The target is the ribonuclease P protein component from Limnobacter.

Target sequence: MAKTDRLMLHALFQDTPPQFGILIPKRLAKRAVDRNALKRLIRNACHDTLGNYQGKFLVRLSKPVKAVGHSDRAAWWTELQQLFSDLARRAPSQR

Starting binder sequence: MTPEERFEAFKRSSGDLLAEFLAAEIRAGRVSEDEAFIELVIYSKERAGRGLSDEQAEEFADYAIDALERELAQ

Backbone model:
């Protein structure tokens, strides 16, 4: 498991095409508009980075979030890159 | 029983049982925490094809993850 300030990544490396799940609980992000905005950001980051690995992955929100606006996108993207930063080291050397 | 009440009963009973099972598997070393949390979400998404909406599947996953975290904190 990897984690950042607001996110957790669970990774199971296995010989399968990449599959990613996203979980953003209502109790941590109350408005649907914010959950959907964050899901889109996370989905894009998963395709950008996790698509380079084989296995199953779960990204989940771990702290409360009040709003996800356009001005927040760069900070979330940076946090997602931080969350994924250790994957190359943890992945099997041949796959 | 309304569909909403039926879902709540399913979420609480099945989510608690799944959490208890996975916690025992983790403690026994048969499954890693990462694998357990991943499989929880995959299980929930497959239930969407069995009469749960995507929103209900997410609510189930959130409940079950919270229950598993509580089990592991003991």
């Amino acid at each position: 498991m990897a984690k950042t300030d607001r996110l957790m990544l669970h990774a199971l490396f296995q010989d399968t095409p990449p599959q990613f799940g996203i979980l953003i609980p209502k109790r941590l992000a109350k408005r649907a508009v914010d959950r959907n905005a964050l899901k889109r950001l996370i989905r894009n980051a998963c395709h950008d980075t996790l698509g380079n690995y084989q296995g199953k992955f779960l990204v989940r929100l771990s702290k409360p979030v009040k709003a996800v606006g356009h001005s927040d996108r760069a900070a979330w993207w940076t946090e997602l890159q931080q969350l994924f930063s250790d994957l190359a080291r943890r992945a099997p050397s041949q796959r | 029983m309304t569909p909403e009440e039926r879902f709540e009963a399913f979420k609480r009973s099945s989510g608690d049982l799944l959490a208890e099972f996975l916690a025992a598997e983790i403690r026994a070393g048969r499954v890693s925490e990462d694998e357990a949390f991943i499989e929880l979400v995959i299980y929930s998404k497959e239930r969407a094809g069995r009469g749960l909406s995507d929103e209900q599947a997410e609510e189930f996953a959130d409940y079950a993850i919270d229950a598993l975290e509580r089990e592991l904190a003991q």

All structures here are computed, and every binding outcome is inferred from them rather than measured.

If we introduce lysine in place of Glu39 and alanine in place of Asp66, should we expect the starting binder to improve?

Prediction: No, expect no meaningful change. Glu39, in the binder's second helix, loses its salt bridge to the target's Lys56, and Asp66, in the third helix, gives up a glancing contact with the target's Arg27. Neither new residue holds on to the target, so both original contacts seem dispensable. The starting design remains the running best.

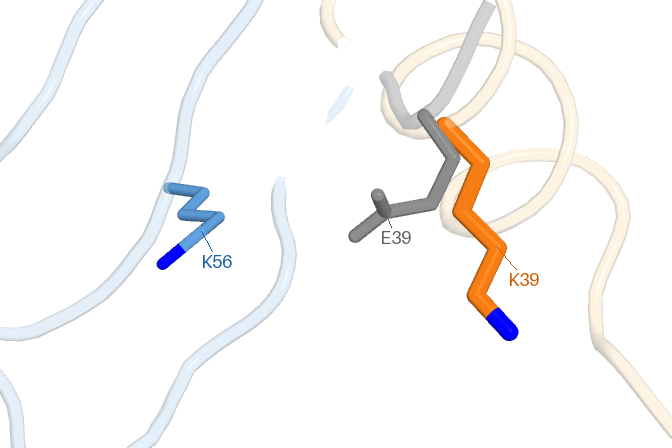
Lysine in place of Glu39 near the target's Lys56, with the old side chain gray, the new one orange and the target blue. Here and below, any dashes link polar atoms that lie close in one sampled model; some don't hold up in repeat predictions, and the text doesn't count them.

Does binding survive histidine in place of Glu35 intact?

Prediction: Yes, intact, and about as strong as before. Either side chain at this second-helix position rests against the target's Leu12, a contact that apparently needs no negative charge. The replacement is not kept.

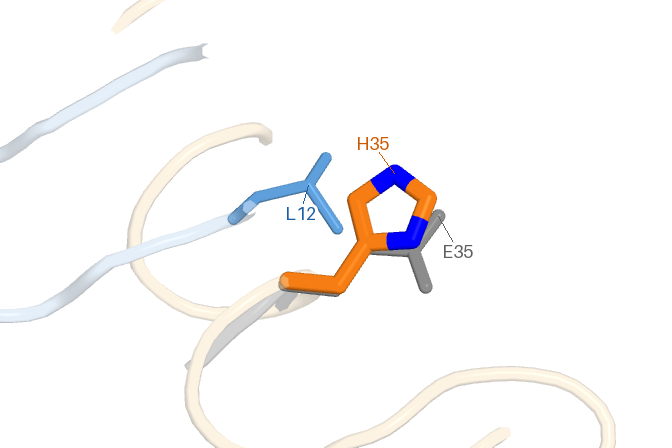
Histidine in place of Glu35, with the target's Leu12.

If phenylalanine goes into the binder in place of Ile42, is the complex more or less stable?

Prediction: More stable. From the second helix, isoleucine reaches only the target's Lys56. Phenylalanine keeps that contact and extends to Gln19, Phe20 and Gly21 on a target strand. Glycine has no side chain, which probably leaves room for a flat ring to lie close. Although the binder's Ile65 loses touch with the target's Leu23, this design becomes the running best.

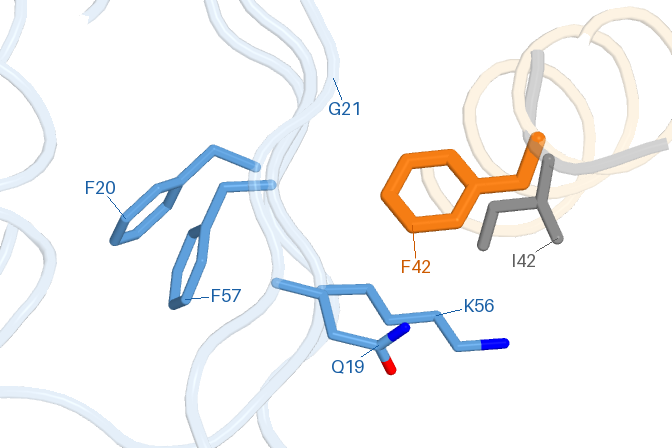
Phenylalanine in place of Ile42, with the target's Gln19, Phe20, Gly21, Lys56 and Phe57.

With tyrosine in place of Phe42 and methionine in place of Ala61, how does the binder compare with the running best?

Prediction: It binds worse. Tyrosine forms hydrogen bonds to the backbone of the target's Gln19, Phe20, Gly21 and Phe57, but no longer packs against Phe20 and Gly21. Methionine, in the third helix, only grazes the target's Leu23, as alanine does. Burying a hydroxyl may cost more than its bonds repay, or methionine may be too large; the pair cannot tell us which. Both are dropped.

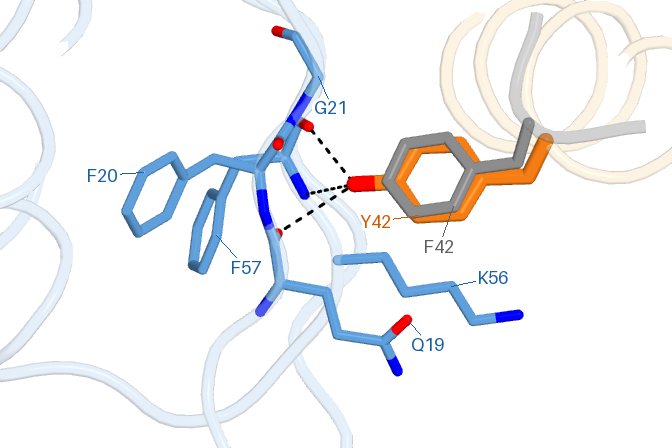
Tyrosine in place of Phe42, with the target's Gln19, Phe20, Gly21, Lys56 and Phe57.

Does a version with tyrosine in place of Phe37 and proline in place of Glu59 bind better than the running best?

Prediction: No, binding declines. Tyrosine, in the second helix, keeps the contact with the target's His10 and adds Arg60. Proline removes a salt bridge to the target's Lys26, and the binder's Glu55 loses its own bridge to that lysine. Proline also lacks the backbone hydrogen a helix relies on, so disturbance of the third helix is a plausible cause. The pair is set aside.

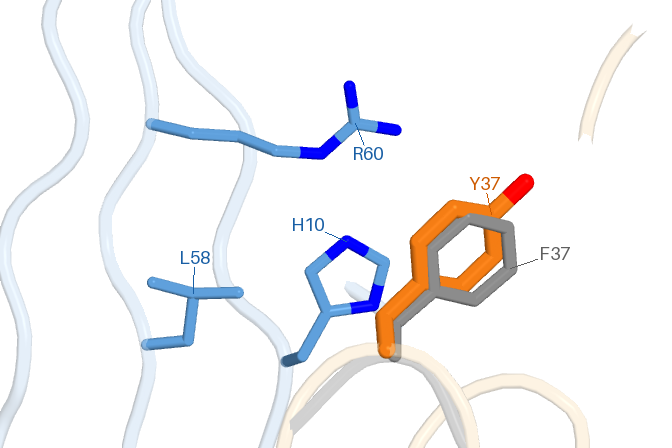
Tyrosine in place of Phe37, with the target's His10, Leu58 and Arg60.

Is leucine in place of Phe42 beneficial, detrimental or neutral?

Prediction: Detrimental. Like the original isoleucine, leucine touches only the target's Lys56, leaving Gln19, Phe20 and Gly21 uncovered. A new contact between the binder's Ile38 and the target's Phe57 does not make up for it. Hydrophobicity alone seems insufficient without the ring's reach and shape, and Phe42 stays.

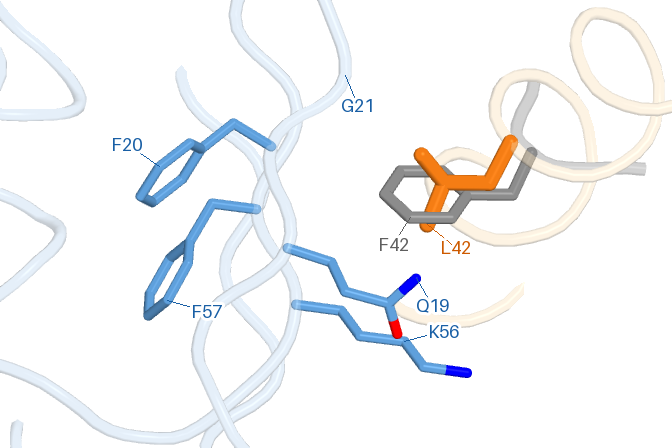
Leucine in place of Phe42, with the target's Gln19, Phe20, Gly21, Lys56 and Phe57.

If we introduce histidine in place of Glu35 together with tyrosine in place of Phe37, should we expect an improvement?

Prediction: Yes, improvement is expected. Histidine still lies against the target's Leu12, while tyrosine spans His10 and Arg60, its polar tip perhaps suiting those polar neighbours. Histidine alone made little difference earlier, which points toward tyrosine, but that was before Phe42 arrived and tyrosine has not been tested alone. Both replacements join Phe42 in the running best.

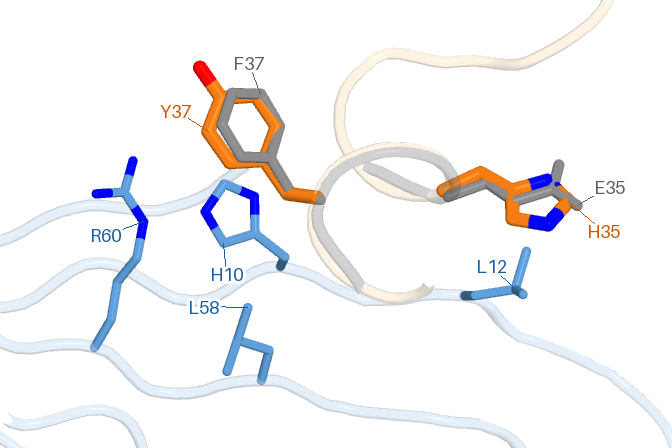
Tyrosine in place of Phe37 and histidine in place of Glu35, with the target's His10, Leu12, Leu58 and Arg60.

Does binding come through isoleucine in place of Asp62 and alanine in place of Glu69 unharmed?

Prediction: No, it weakens. These third-helix acids form salt bridges with the target's Arg27 and Arg60, respectively. Isoleucine touches the target's Leu23 and Pro25 but lets go of Arg27, and alanine makes no lasting contact. The binder's Asp66 picks up Arg27, while its Tyr37 loses Arg60. Either missing bridge could explain the decline, and both acids are retained.

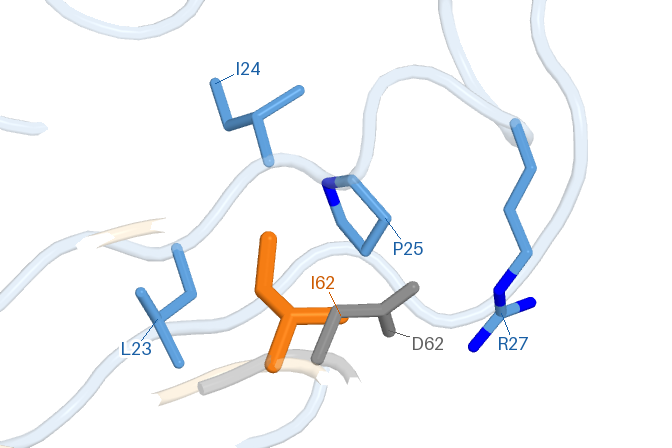
Isoleucine in place of Asp62, with the target's Leu23, Ile24, Pro25 and Arg27.

With only methionine in place of Asp62, is the complex more or less stable?

Prediction: Much less stable. Aspartate sits against the target's Pro25 and Arg27 and pairs with the arginine's charge. Methionine touches Leu23 and Pro25 instead, and this time no other acid steps in. Extra hydrophobic contact appears a poor trade for the salt bridge at this basic loop. Asp62 stays.

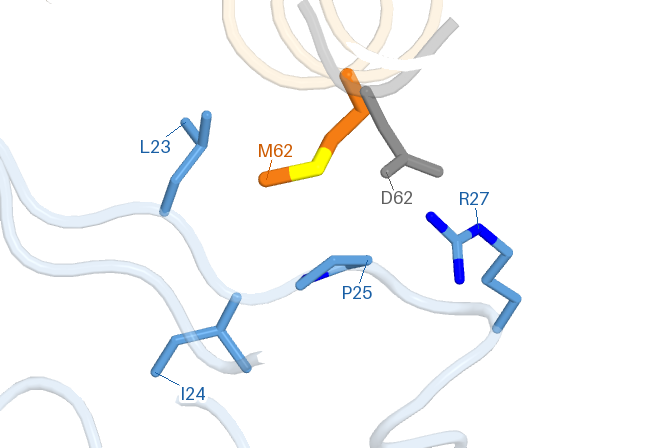
Methionine in place of Asp62, with the target's Leu23, Ile24, Pro25 and Arg27.

With phenylalanine in place of Ile65, how does binding compare with the running best?

Prediction: It is worse. The ring keeps this third-helix position in touch with the target's Arg60 and adds Leu23. However, the binder's Glu58 and Ala61 both lose Leu23, and its Tyr37 loses Arg60. The larger side chain may be pushing its neighbours out of position, so its own gain tells only part of the story. Ile65 is retained.

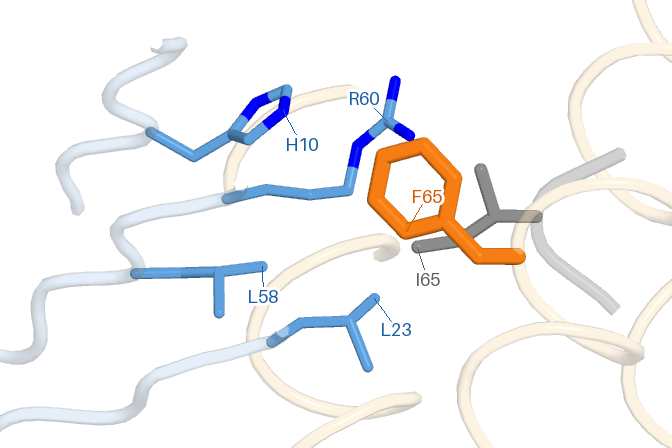
Phenylalanine in place of Ile65, with the target's His10, Leu23, Leu58 and Arg60.

Does aspartate in place of Tyr37 improve binding to the target?

Prediction: No, binding declines. An acid might seem a natural partner for the target's Arg60, but the short aspartate touches only His10. A new salt bridge from the binder's Glu55 to the target's Arg35 does not compensate. The position seems to need aromatic bulk more than charge, and tyrosine stays.

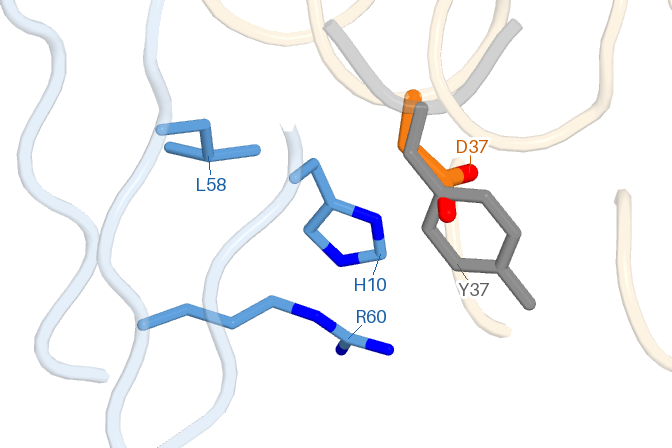
Aspartate in place of Tyr37, with the target's His10, Leu58 and Arg60.

Which label fits threonine in place of the binder's Phe10: beneficial, detrimental or neutral?

Prediction: Neutral. This first-helix position has no lasting contact with the target in either form. The binder's Tyr37 slips away from the target's Arg60 at no evident cost, a warning against resting too much on that single contact. The running best is unchanged.

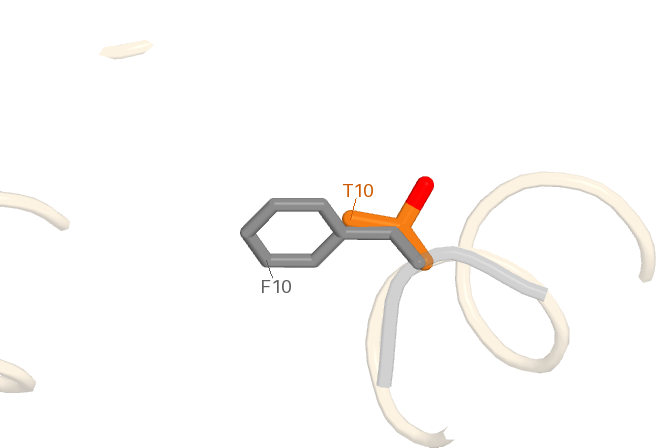
Threonine in place of the binder's Phe10, with no target residue near enough to draw.

Should we expect a better binder with tryptophan in place of Glu58 and tyrosine in place of Glu69?

Prediction: No, expect a large decline. Tryptophan, in the third helix, lies against the target's Ile22 and Leu23 but gives up glutamate's salt bridge to Lys39. Tyrosine loses the bridge to the target's Arg60 and finds no stable partner. Neighbouring contacts also rearrange, with the binder's Ala61 leaving the target's Leu23. Lost charge and added bulk may both contribute, and the blame cannot be divided between the replacements. Neither is kept.

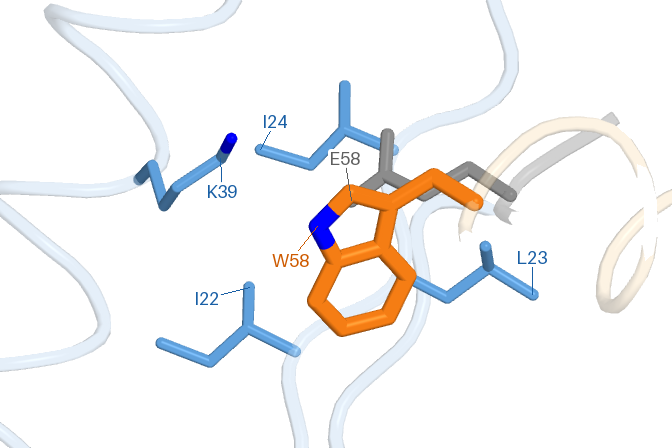
Tryptophan in place of Glu58, with the target's Ile22, Leu23, Ile24 and Lys39.

Does binding stay intact with glutamine in place of Asp62?

Prediction: No, it weakens. Glutamine is polar but uncharged, and it keeps the target's Pro25 while losing Arg27. The binder's Asp66 and Glu59 form bridges to the target's Arg27 and Lys26, which may soften the loss. With isoleucine, methionine and glutamine all giving up Arg27, position 62 appears to need its negative charge. Aspartate remains.

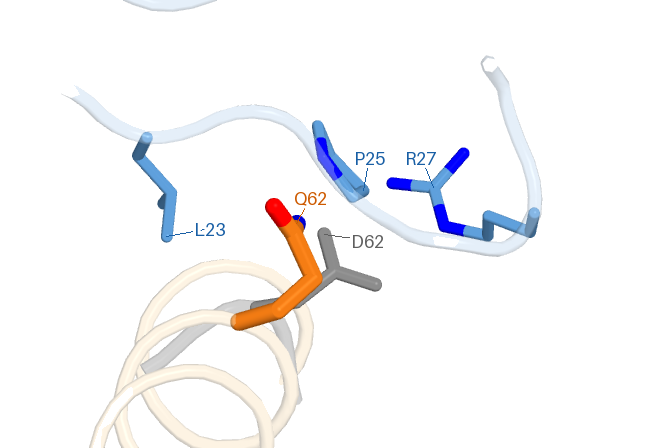
Glutamine in place of Asp62, with the target's Leu23, Pro25 and Arg27.

If leucine goes in place of Ala61, does the complex become more or less stable?

Prediction: Much less stable. Both residues touch the target's Leu23, but the surroundings shift. The binder's Glu58 loses Leu23, Glu55 loses its bridge to the target's Lys26, and Asp62 no longer lies against Arg27. Some contacts appear, including a hydrogen bond from Asp62 to the Lys26 backbone, without rescuing the design. Leucine probably crowds a tight spot, which would also fit the earlier decline in the trial containing Met61. Alanine stays.

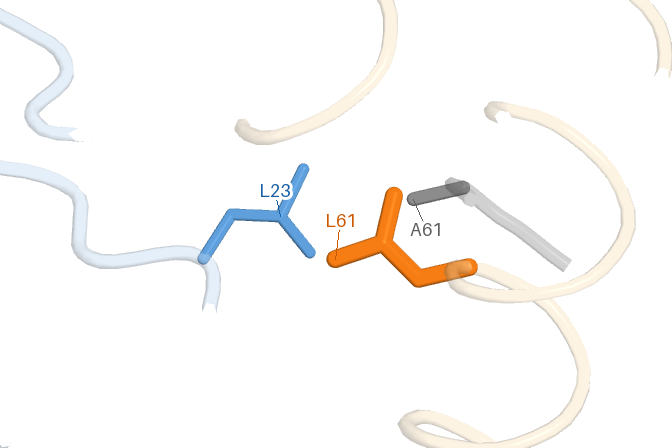
Leucine in place of Ala61, with the target's Leu23.

With aspartate in place of Glu55, how does the binder compare with the running best?

Prediction: It binds comparably. The shorter acid, early in the third helix, loses the salt bridge to the target's Lys26 and only brushes Arg35. That bridge seems to add little, perhaps because water competes for both charges. The replacement is not carried forward.

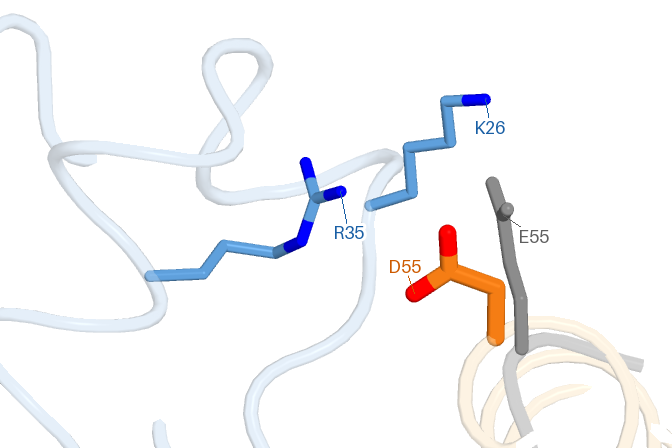
Aspartate in place of Glu55, with the target's Lys26 and Arg35.

Does the version with leucine in place of Glu39 bind better than the running best?

Prediction: No, binding is on a par. The salt bridge to the target's Lys56 disappears, and leucine makes no lasting contact of its own. As with lysine here earlier, losing the bridge costs little. Glu39 stays.

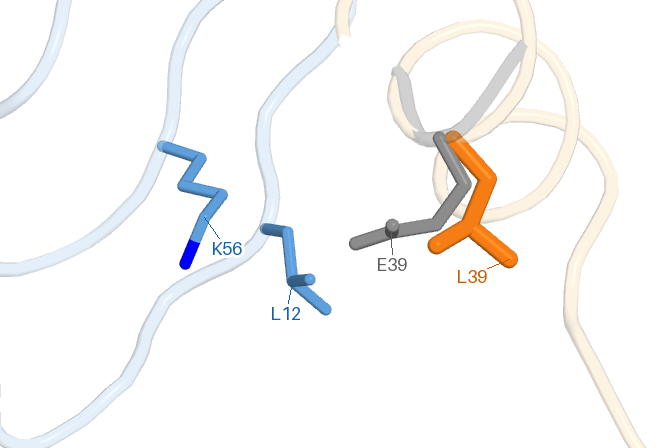
Leucine in place of Glu39, with the target's Leu12 and Lys56.

The best design overall carries His35, Tyr37 and Phe42. It is predicted to bind far better than the starting design, with a confidently modelled interface.

Final binder sequence: MTPEERFEAFKRSSGDLLAEFLAAEIRAGRVSEDHAYIELVFYSKERAGRGLSDEQAEEFADYAIDALERELAQ

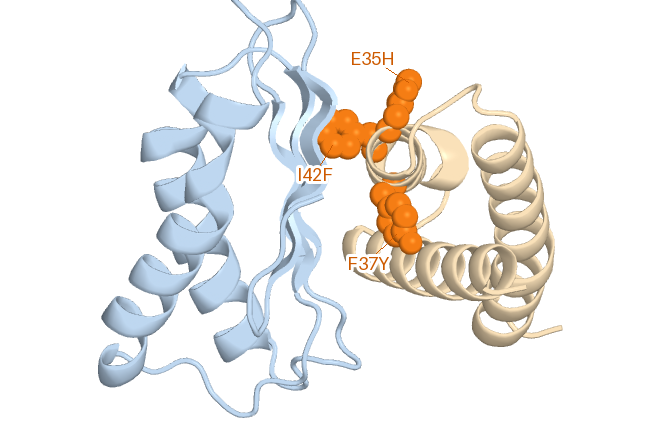
The whole final complex, with the target pale blue, the binder pale orange and the side chains that differ from the start as orange spheres.

On the binder's second helix, the predictions favor aromatic rings laid over the target's strands: phenylalanine at 42 against Gln19, Gly21 and Lys56, and tyrosine at 37 against His10 and Arg60, adopted together with histidine at 35. The binder's Asp34, Ile38 and Val41 complete this face, meeting the target's Met1, His10 to Leu12, Lys56, Leu58 and Arg90, though their importance is untested.

On the third helix, they favor acids facing the target's basic residues, most clearly Asp62 against Arg27. The binder's Glu58 and Glu69, paired with the target's Lys39 and Arg60, also look worth keeping, although neither was replaced alone. Among these acids, a small alanine at 61 and isoleucine at 65 appear to fit best, while positions 10, 39 and 55 tolerate the replacements tried.

The predictions argue against losing the ring at 37 or 42, removing the charge at 62, adding bulk at 61 or 65, and probably putting proline within the third helix.